Scientist: The starting design is a nanobody against 50S ribosomal protein L7ae from an Oscillospiraceae bacterium, with each chain numbered sequentially.

Target: MPNDRFLSLLGLARRAGKISLGFDSSVGSAIKKESALILTTKDISPKSMKELRYALTQCQVDIFEIPYDIDDMRSAVGKAVRIVSVNDGGFAAQARQLLNAVKGEE

Starting design: QVQLQESGGGLVQAGGSLRLSCAASGTSEIFEEMGWYRQAPGKERELVAGITRYLLIGYADSVKSRFTISRDNAKNTVYLQMNSLKPEDTAVYYCAAHYGPGGADEYWGQGTQVTVSS

Computed backbone of the complex, before any changes:
Amino acid sequence: MPNDRFLSLLGLARRAGKISLGFDSSVGSAIKKESALILTTKDISPKSMKELRYALTQCQVDIFEIPYDIDDMRSAVGKAVRIVSVNDGGFAAQARQLLNAVKGEE
Amino acid sequence: QVQLQESGGGLVQAGGSLRLSCAASGTSEIFEEMGWYRQAPGKERELVAGITRYLLIGYADSVKSRFTISRDNAKNTVYLQMNSLKPEDTAVYYCAAHYGPGGADEYWGQGTQVTVSS
């Protein structure tokens, strides 16, 4: 856990007040146009993913699946959630860079 | 027995600069995150800048482009260079450190006063 750059970034974003946690808060942030990036854990159910995409139909925000589960999220942001919103362009850009590096290795 | 010691605070005129330092003692482990928070009288403590052990950085919107955070992992020390200071930057500045990203095992310094006069 402490050696993971992506999870460390999420912890910092949470302390900066730039993370919304869970389905309702994340959708709310996206509707308010405060969300720069939506993240979903790898263990999100197809049903939950479908509900999320439907809720975001009128929103222009990317959804990225991350290679972490709900337990990793609890460790990183202090709450067991499968959906979070990153509400800052700078944090979102760093998150995208780290995710692209991971996807490139797959 | 982990202790955080801030230094570098003081009185400065608006437009001036200060550099804060915070050294950790009582541990050989590298903190997952170190950062600076501030609290003005009658206000809640807010994050000013944070930096991970991997040098990923975040700033409060009010200080972006004016403040620069850095850390020296070998010295277990975090720095805050504060330029173009404004009276609204007046606060007690606290150093904080965390071993885990979820906020467990957090440590705080005693704080250092920064006063910016117009």
């Amino acid at each position: 856990m402490p050696n993971d750059r992506f999870l460390s970034l999420l912890g910092l974003a949470r302390r900066a007040g730039k993370i919304s946690l869970g389905f309702d808060s994340s959708v709310g942030s996206a509707i308010k146009k405060e969300s720069a990036l939506i993240l979903t854990t790898k263990d999100i159910s197809p049903k939950s993913m479908k509900e999320l995409r439907y809720a975001l139909t009128q929103c222009q925000v990317d959804i990225f699946e991350i290679p972490y589960d709900i337990d990793d999220m609890r460790s990183a942001v202090g709450k067991a959630v499968r959906i979070v919103s990153v509400n800052d362009g700078g944090f979102a850009a760093q998150a995208r860079q780290l995710l692209n590096a991971v996807k490139g290795e797959e | 027995q982990v202790q955080l010691q801030e230094s570098g605070g003081g009185l400065v005129q608006a437009g001036g600069s200060l550099r804060l330092s915070c050294a950790a003692s009582g541990t050989s482990e590298i903190f997952e995150e170190m950062g600076w928070y501030r609290q003005a009288p009658g206000k809640e403590r807010e994050l000013v800048a944070g930096i991970t052990r991997y040098l990923l950085i975040g700033y409060a919107d009010s200080v972006k482009s004016r403040f620069t955070i850095s850390r020296d992992n070998a010295k277990n020390t975090v720095y805050l260079q504060m330029n173009s200071l404004k009276p609204e930057d007046t606060a007690v500045y606290y150093c904080a450190a965390h071993y885990g990203p979820g906020g467990a095992d957090e440590y705080w310094g005693q704080g250092t006063q920064v006063t910016v006069s117009s």

How does it sit?

Colleague: It lies across the target's helix from Arg5 to Ala16. The binder's Glu32 and Thr52 meet Ser8, Glu33 and His98 meet Arg15, and Tyr54 rests against Asn3, Asp4 and Arg5. Its framework residues Asp61 and Lys64 form salt bridges with the target's Lys18 and Asp88. All structures and binding changes here are computed, not measured in a lab.

Scientist: What does Tyr54 to Ile do, in the binder's CDR2?

Colleague: It is expected to reduce affinity sharply. Tyrosine hydrogen-bonds to the target's Asn3 backbone, while with isoleucine no reliable pose emerges. A short, branched side chain may be a poor substitute for the flat ring.

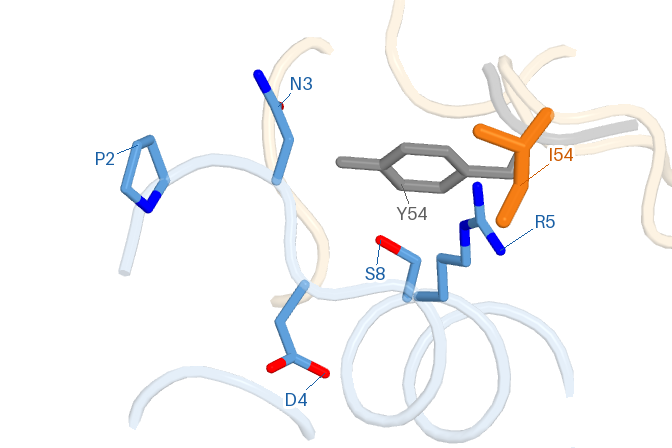
Tyr54 to Ile near target Asn3, Asp4 and Arg5, with the old side chain gray, the new orange and target residues blue. Here and below, any dashes link polar atoms that lie close in one sampled model; the text follows the consensus of the predictions, so the two can differ.

Scientist: And Pro101 to Tyr with Gly102 to Ala, in CDR3?

Colleague: The pair is expected to enhance affinity. Tyr101 keeps proline's backbone hydrogen bond to the target's Arg15, adds one to the Asp4 backbone, and packs against Leu7, Ser8, Ser75 and Ala76. Ala102 gives up glycine's backbone bond to Ser75 and only grazes the target. The broader packing may help, though the substitutions aren't separated. This becomes the template for the next design.

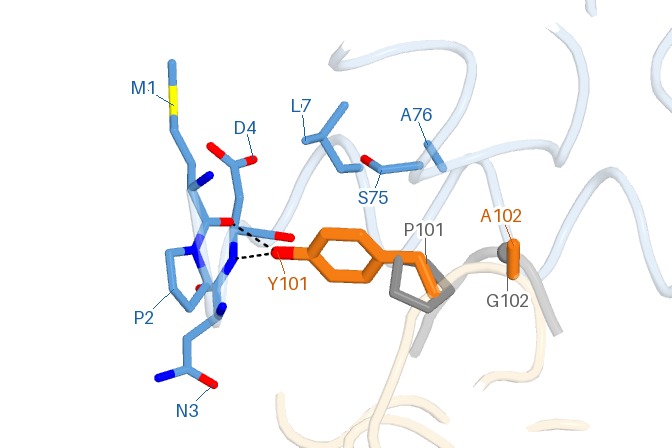
Pro101 to Tyr and Gly102 to Ala near target Asp4, Leu7, Ser75 and Ala76.

Scientist: What about Tyr54 to Pro?

Colleague: Expect a large reduction in affinity. Proline touches only the target's Arg5, losing Asn3, Asp4 and Ser8. It lacks tyrosine's reach and may also constrain the loop.

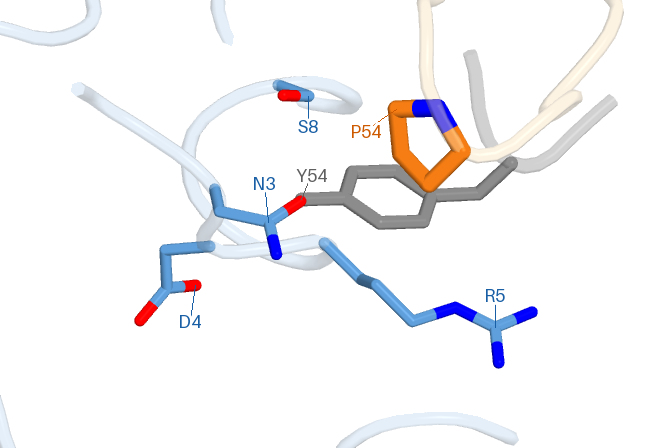
Tyr54 to Pro near target Asn3, Asp4, Arg5 and Ser8.

Scientist: Ile57 to Phe, further along CDR2?

Colleague: That is expected to enhance affinity, and it joins the template. Both residues hydrogen-bond through their backbone to the target's Gln94, so the contacts don't explain the gain.

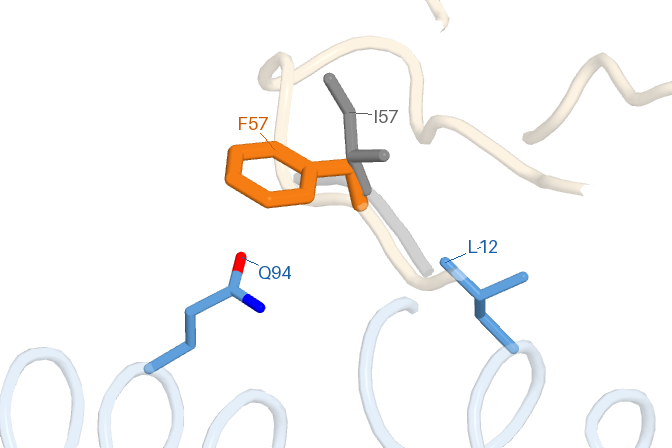
Ile57 to Phe near target Leu12 and Gln94.

Scientist: Does Glu29 to Arg, in CDR1, matter?

Colleague: Predicted affinity is about the same. Neither side chain makes lasting contact with the target, which may be why reversing the charge does so little. The template keeps Glu29.

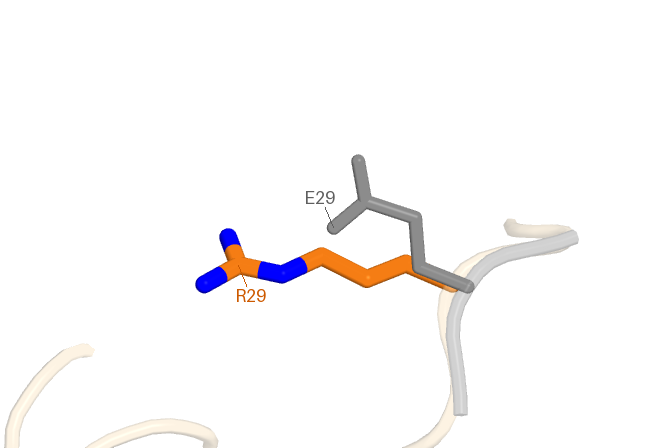
Glu29 to Arg, with no target residue close enough to draw.

Scientist: How about Thr52 to Leu with Tyr54 to His?

Colleague: Affinity is expected to hold roughly steady, and the template stays. Leu52 adds the target's Leu9 to threonine's contacts with Ser8 and Leu12, while His54 retains only Arg5. The binder's Glu32 and Tyr99 gain hydrogen bonds to Asn3, and its Leu56 loses Arg5. Gains and losses may cancel.

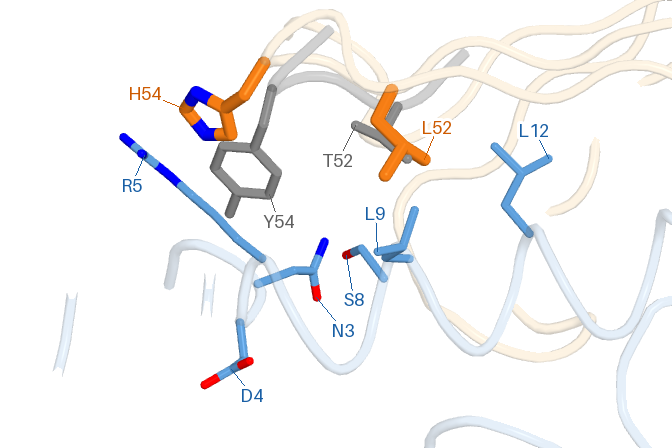
Thr52 to Leu and Tyr54 to His near target Arg5, Ser8, Leu9 and Leu12.

Scientist: Glu33 to Lys in CDR1, together with Phe57 to Tyr?

Colleague: These are expected to reduce affinity greatly, leaving no dependable pose. Glu33 packs on the target's Leu12 and forms a salt bridge with Arg15, which lysine would probably repel. Tyr57's share is unknown.

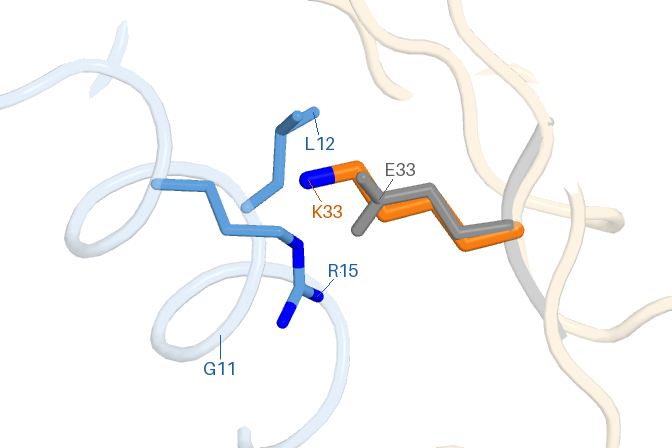
Glu33 to Lys near target Leu12 and Arg15, with the variant laid onto the earlier pose.

Scientist: Next, Gly58 to Asp in CDR2 with Tyr101 to Lys?

Colleague: A reduction in affinity is expected. Where glycine brushes the target's Leu12 and Phe91, Asp58 packs on Phe91 and pairs with Lys18, but sits near the like-charged Asp88. The binder's Asp61 loses its own bridge to Lys18. Lys101 keeps only Ser75 from tyrosine's broad patch. Either substitution could be responsible, and new backbone bonds elsewhere apparently don't compensate.

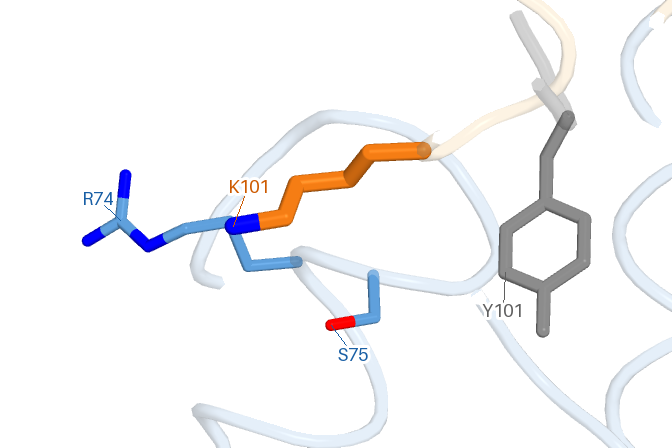
Tyr101 to Lys near target Arg74 and Ser75, with the old binder laid onto the new pose.

Scientist: What happens with Gly100 to Asp, in CDR3?

Colleague: It is expected to enhance affinity, so the template takes Asp100. Neither residue touches the target consistently, leaving the cause open. Aspartate might restrict the loop or complement the arginine-rich surface from a distance.

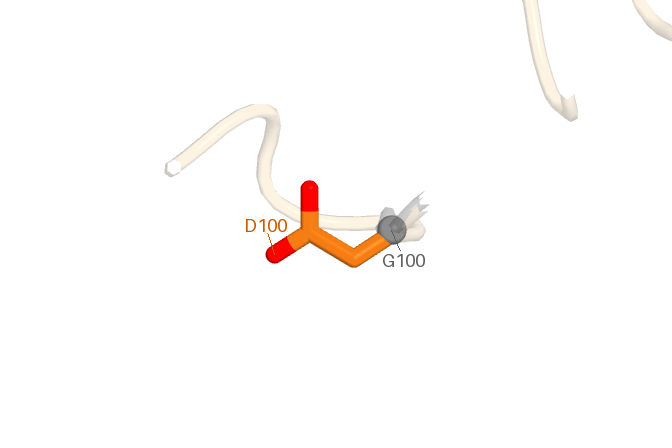
Gly100 to Asp, with no target residue close enough to draw.

Scientist: Gly50 to Gln with Leu56 to Lys, both in CDR2?

Colleague: Predicted affinity falls steeply, and the design finds no convincing pose. Gly50 just grazes the target's Leu12, while Leu56 packs against Arg5, Leu9 and Gln94. Glutamine may crowd the helix, or lysine may put positive charge too near Arg5.

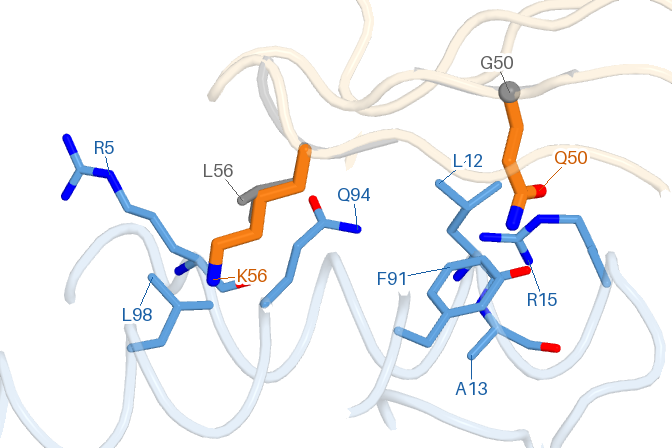
Gly50 to Gln and Leu56 to Lys near target Arg5, Leu12 and Gln94, with the variant laid onto the earlier pose.

Scientist: And Glu29 to Arg on this template?

Colleague: Again, no real change in affinity is expected. The position still has no steady partner on the target, and Glu29 stays.

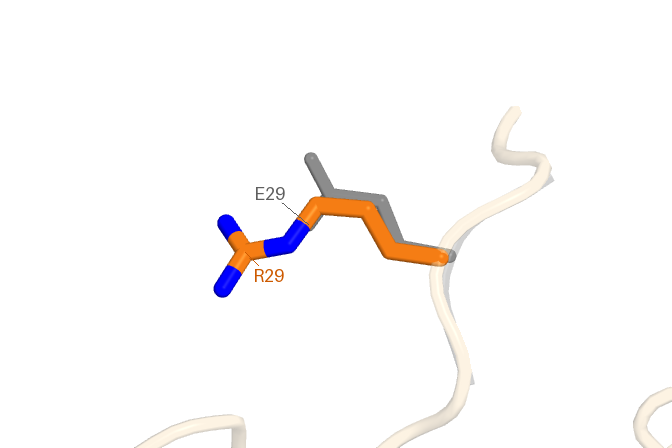
Glu29 to Arg, with no target residue near enough to show.

Scientist: What does Tyr54 to Leu do?

Colleague: It is expected to reduce affinity markedly. Leucine keeps the target's Arg5 but loses Asp4 and Ser8. Together with isoleucine and proline, this suggests that hydrophobicity alone isn't enough here.

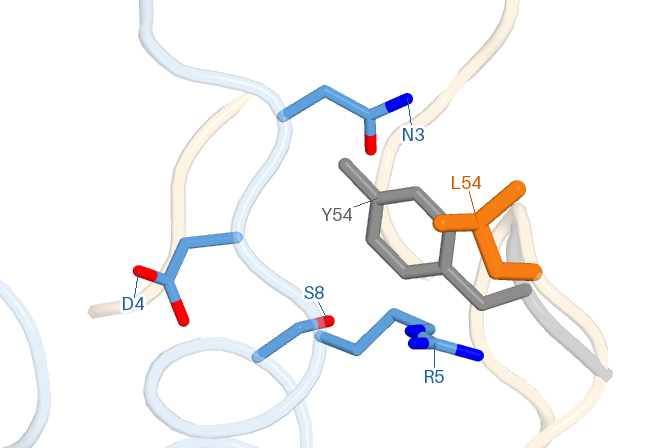
Tyr54 to Leu near target Asp4, Arg5 and Ser8.

Scientist: Glu33 to Arg with Leu56 to Lys?

Colleague: A large loss of affinity is expected, with no trustworthy pose. The design replaces the acidic partner of the target's Arg15 and the hydrophobic partner of Leu9 with positive charges. Both could clash with nearby arginines, but neither is tested alone.

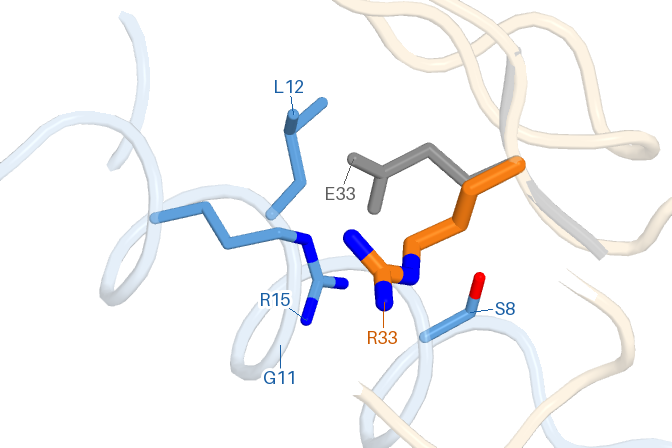
Glu33 to Arg near target Leu12 and Arg15, with the variant laid onto the earlier pose.

Scientist: How does Tyr101 to His fare?

Colleague: Expected affinity is much reduced. Histidine keeps the target's Leu7, Ala76 and Arg15 and gains a hydrogen bond to Ser8, but loses Asp4 and Ser75. The binder's His98 also loses its hydrogen bond to Arg15. The smaller ring probably covers too little of this patch.

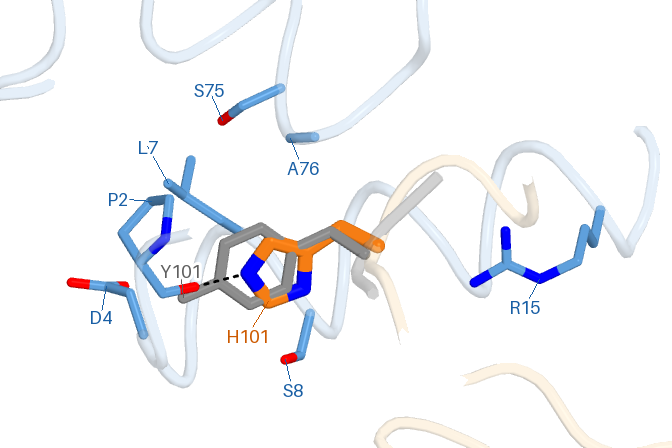
Tyr101 to His near target Asp4, Leu7, Ser8, Ser75 and Ala76.

Scientist: And His98 to Gly, in CDR3?

Colleague: That is expected to reduce affinity substantially. Histidine packs on the target's Arg15 and hydrogen-bonds to it, and glycine does neither. The binder's Tyr54 regains a bond to the Asn3 backbone, apparently too little to make up for it.

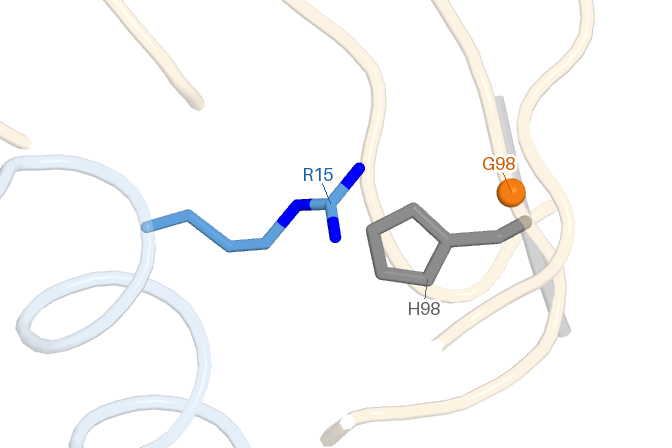
His98 to Gly near target Arg15.

Scientist: What about Thr52 to Gln?

Colleague: The prediction is a severe drop in affinity, without a settled pose. Threonine sits against the target's Ser8 and Leu12. Leucine was tolerated alongside His54, so glutamine's polar tip or longer reach may matter more than bulk.

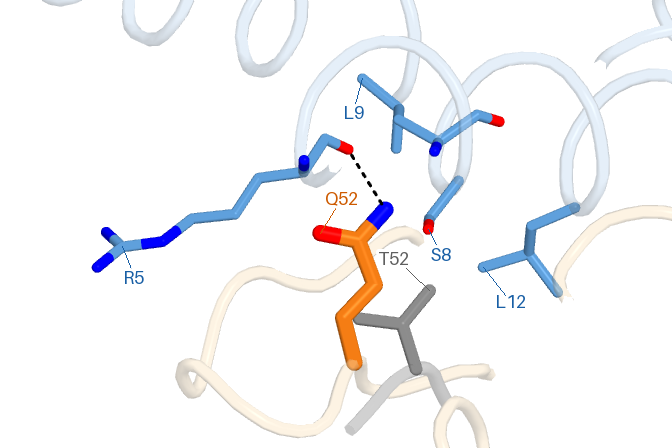
Thr52 to Gln near target Ser8, Leu9 and Leu12.

Scientist: Glu33 to Asp with Tyr54 to Phe?

Colleague: Together they are expected to reduce affinity. The shorter Asp33 keeps the salt bridge to the target's Arg15 but loses Leu12. Phe54 touches Asn3 and Arg5, giving up Asp4 and Ser8. The binder's His98 loses its Arg15 hydrogen bond, while Tyr101 gains one to the Met1 backbone. The decline is milder than with isoleucine, proline or leucine at 54, hinting that an aromatic ring helps.

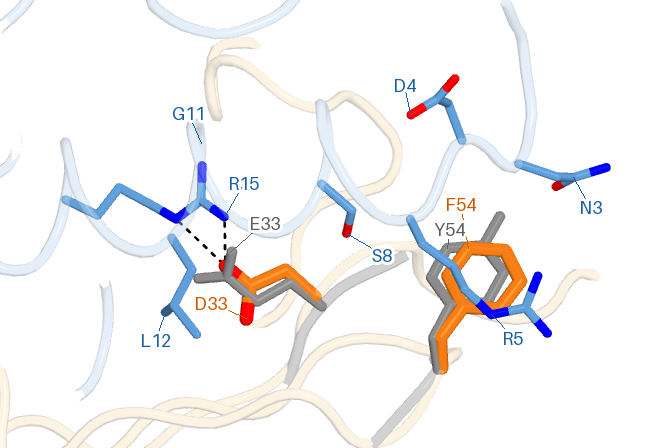
Glu33 to Asp and Tyr54 to Phe near target Arg5, Ser8, Leu12 and Arg15.

Scientist: What does Gly50 to His do?

Colleague: It is expected to reduce affinity heavily. Histidine adds packing on the target's Leu12 and Ala16, but the binder's His98 loses its hydrogen bond to Arg15. The ring may push the helix out of its close fit.

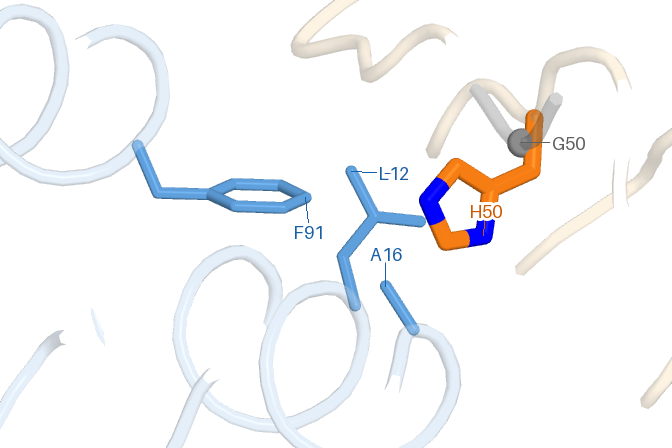
Gly50 to His near target Leu12, Ala16 and Phe91.

Scientist: And Gly50 to Asn?

Colleague: Here too, a large reduction in affinity is expected. Asparagine packs on the target's Leu12 and hydrogen-bonds to its backbone, so the contacts alone don't explain the loss. Every replacement tried here suggests there is little room for a side chain.

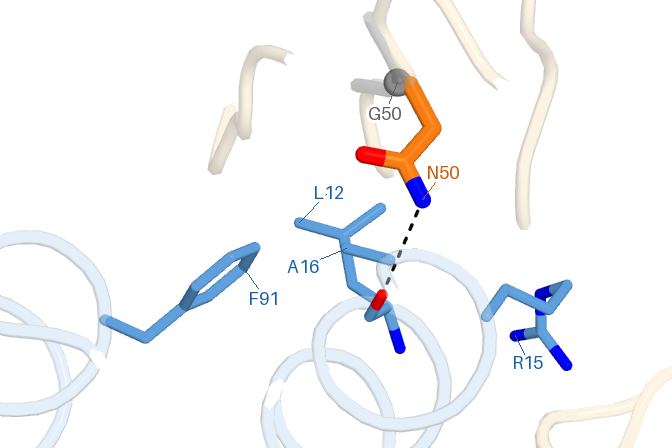
Gly50 to Asn near target Leu12, Arg15, Ala16 and Phe91.

Scientist: Which design comes out best?

Colleague: The one combining Pro101 to Tyr, Gly102 to Ala, Ile57 to Phe and Gly100 to Asp. Its interface is confidently modelled, and its expected affinity is far above the starting design's.

Final design: QVQLQESGGGLVQAGGSLRLSCAASGTSEIFEEMGWYRQAPGKERELVAGITRYLLFGYADSVKSRFTISRDNAKNTVYLQMNSLKPEDTAVYYCAAHYDYAGADEYWGQGTQVTVSS

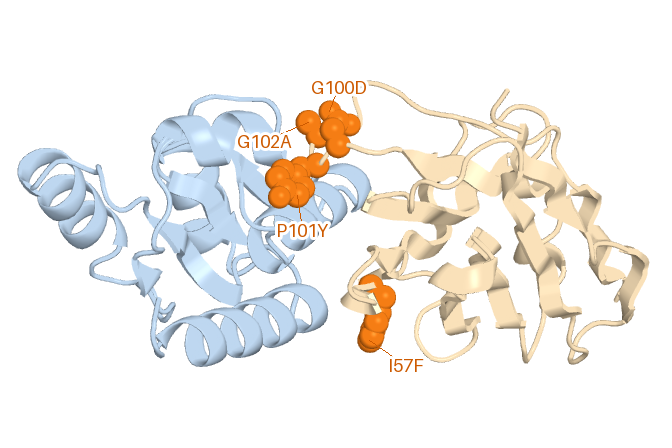
The final complex, with the target pale blue, the binder pale orange and side chains that differ from the start as orange spheres.

Scientist: So what does this target want from a binder?

Colleague: The predictions favor surrounding the target's Arg15 with the binder's acidic Glu33, hydrogen-bonding His98 and the backbone of Tyr101 and Ala102. They favor large aromatic side chains, with tyrosine the best tried, at 101 against Leu7, Ser75 and Ala76, and at 54 against Asp4, Arg5 and Ser8. Compact Thr52 and hydrophobic Leu56 cover the target's Leu12 and Leu9, while Gly50 seems to leave necessary room. Phe57 and Asp100 are favored for reasons the contacts don't reveal.

The predictions argue against aliphatic residues at 54, histidine at 101, glutamine at 52, glycine at 98 and added bulk at 50. Positive charge at 33 or 56 also looks unfavorable, though that evidence comes only from paired substitutions.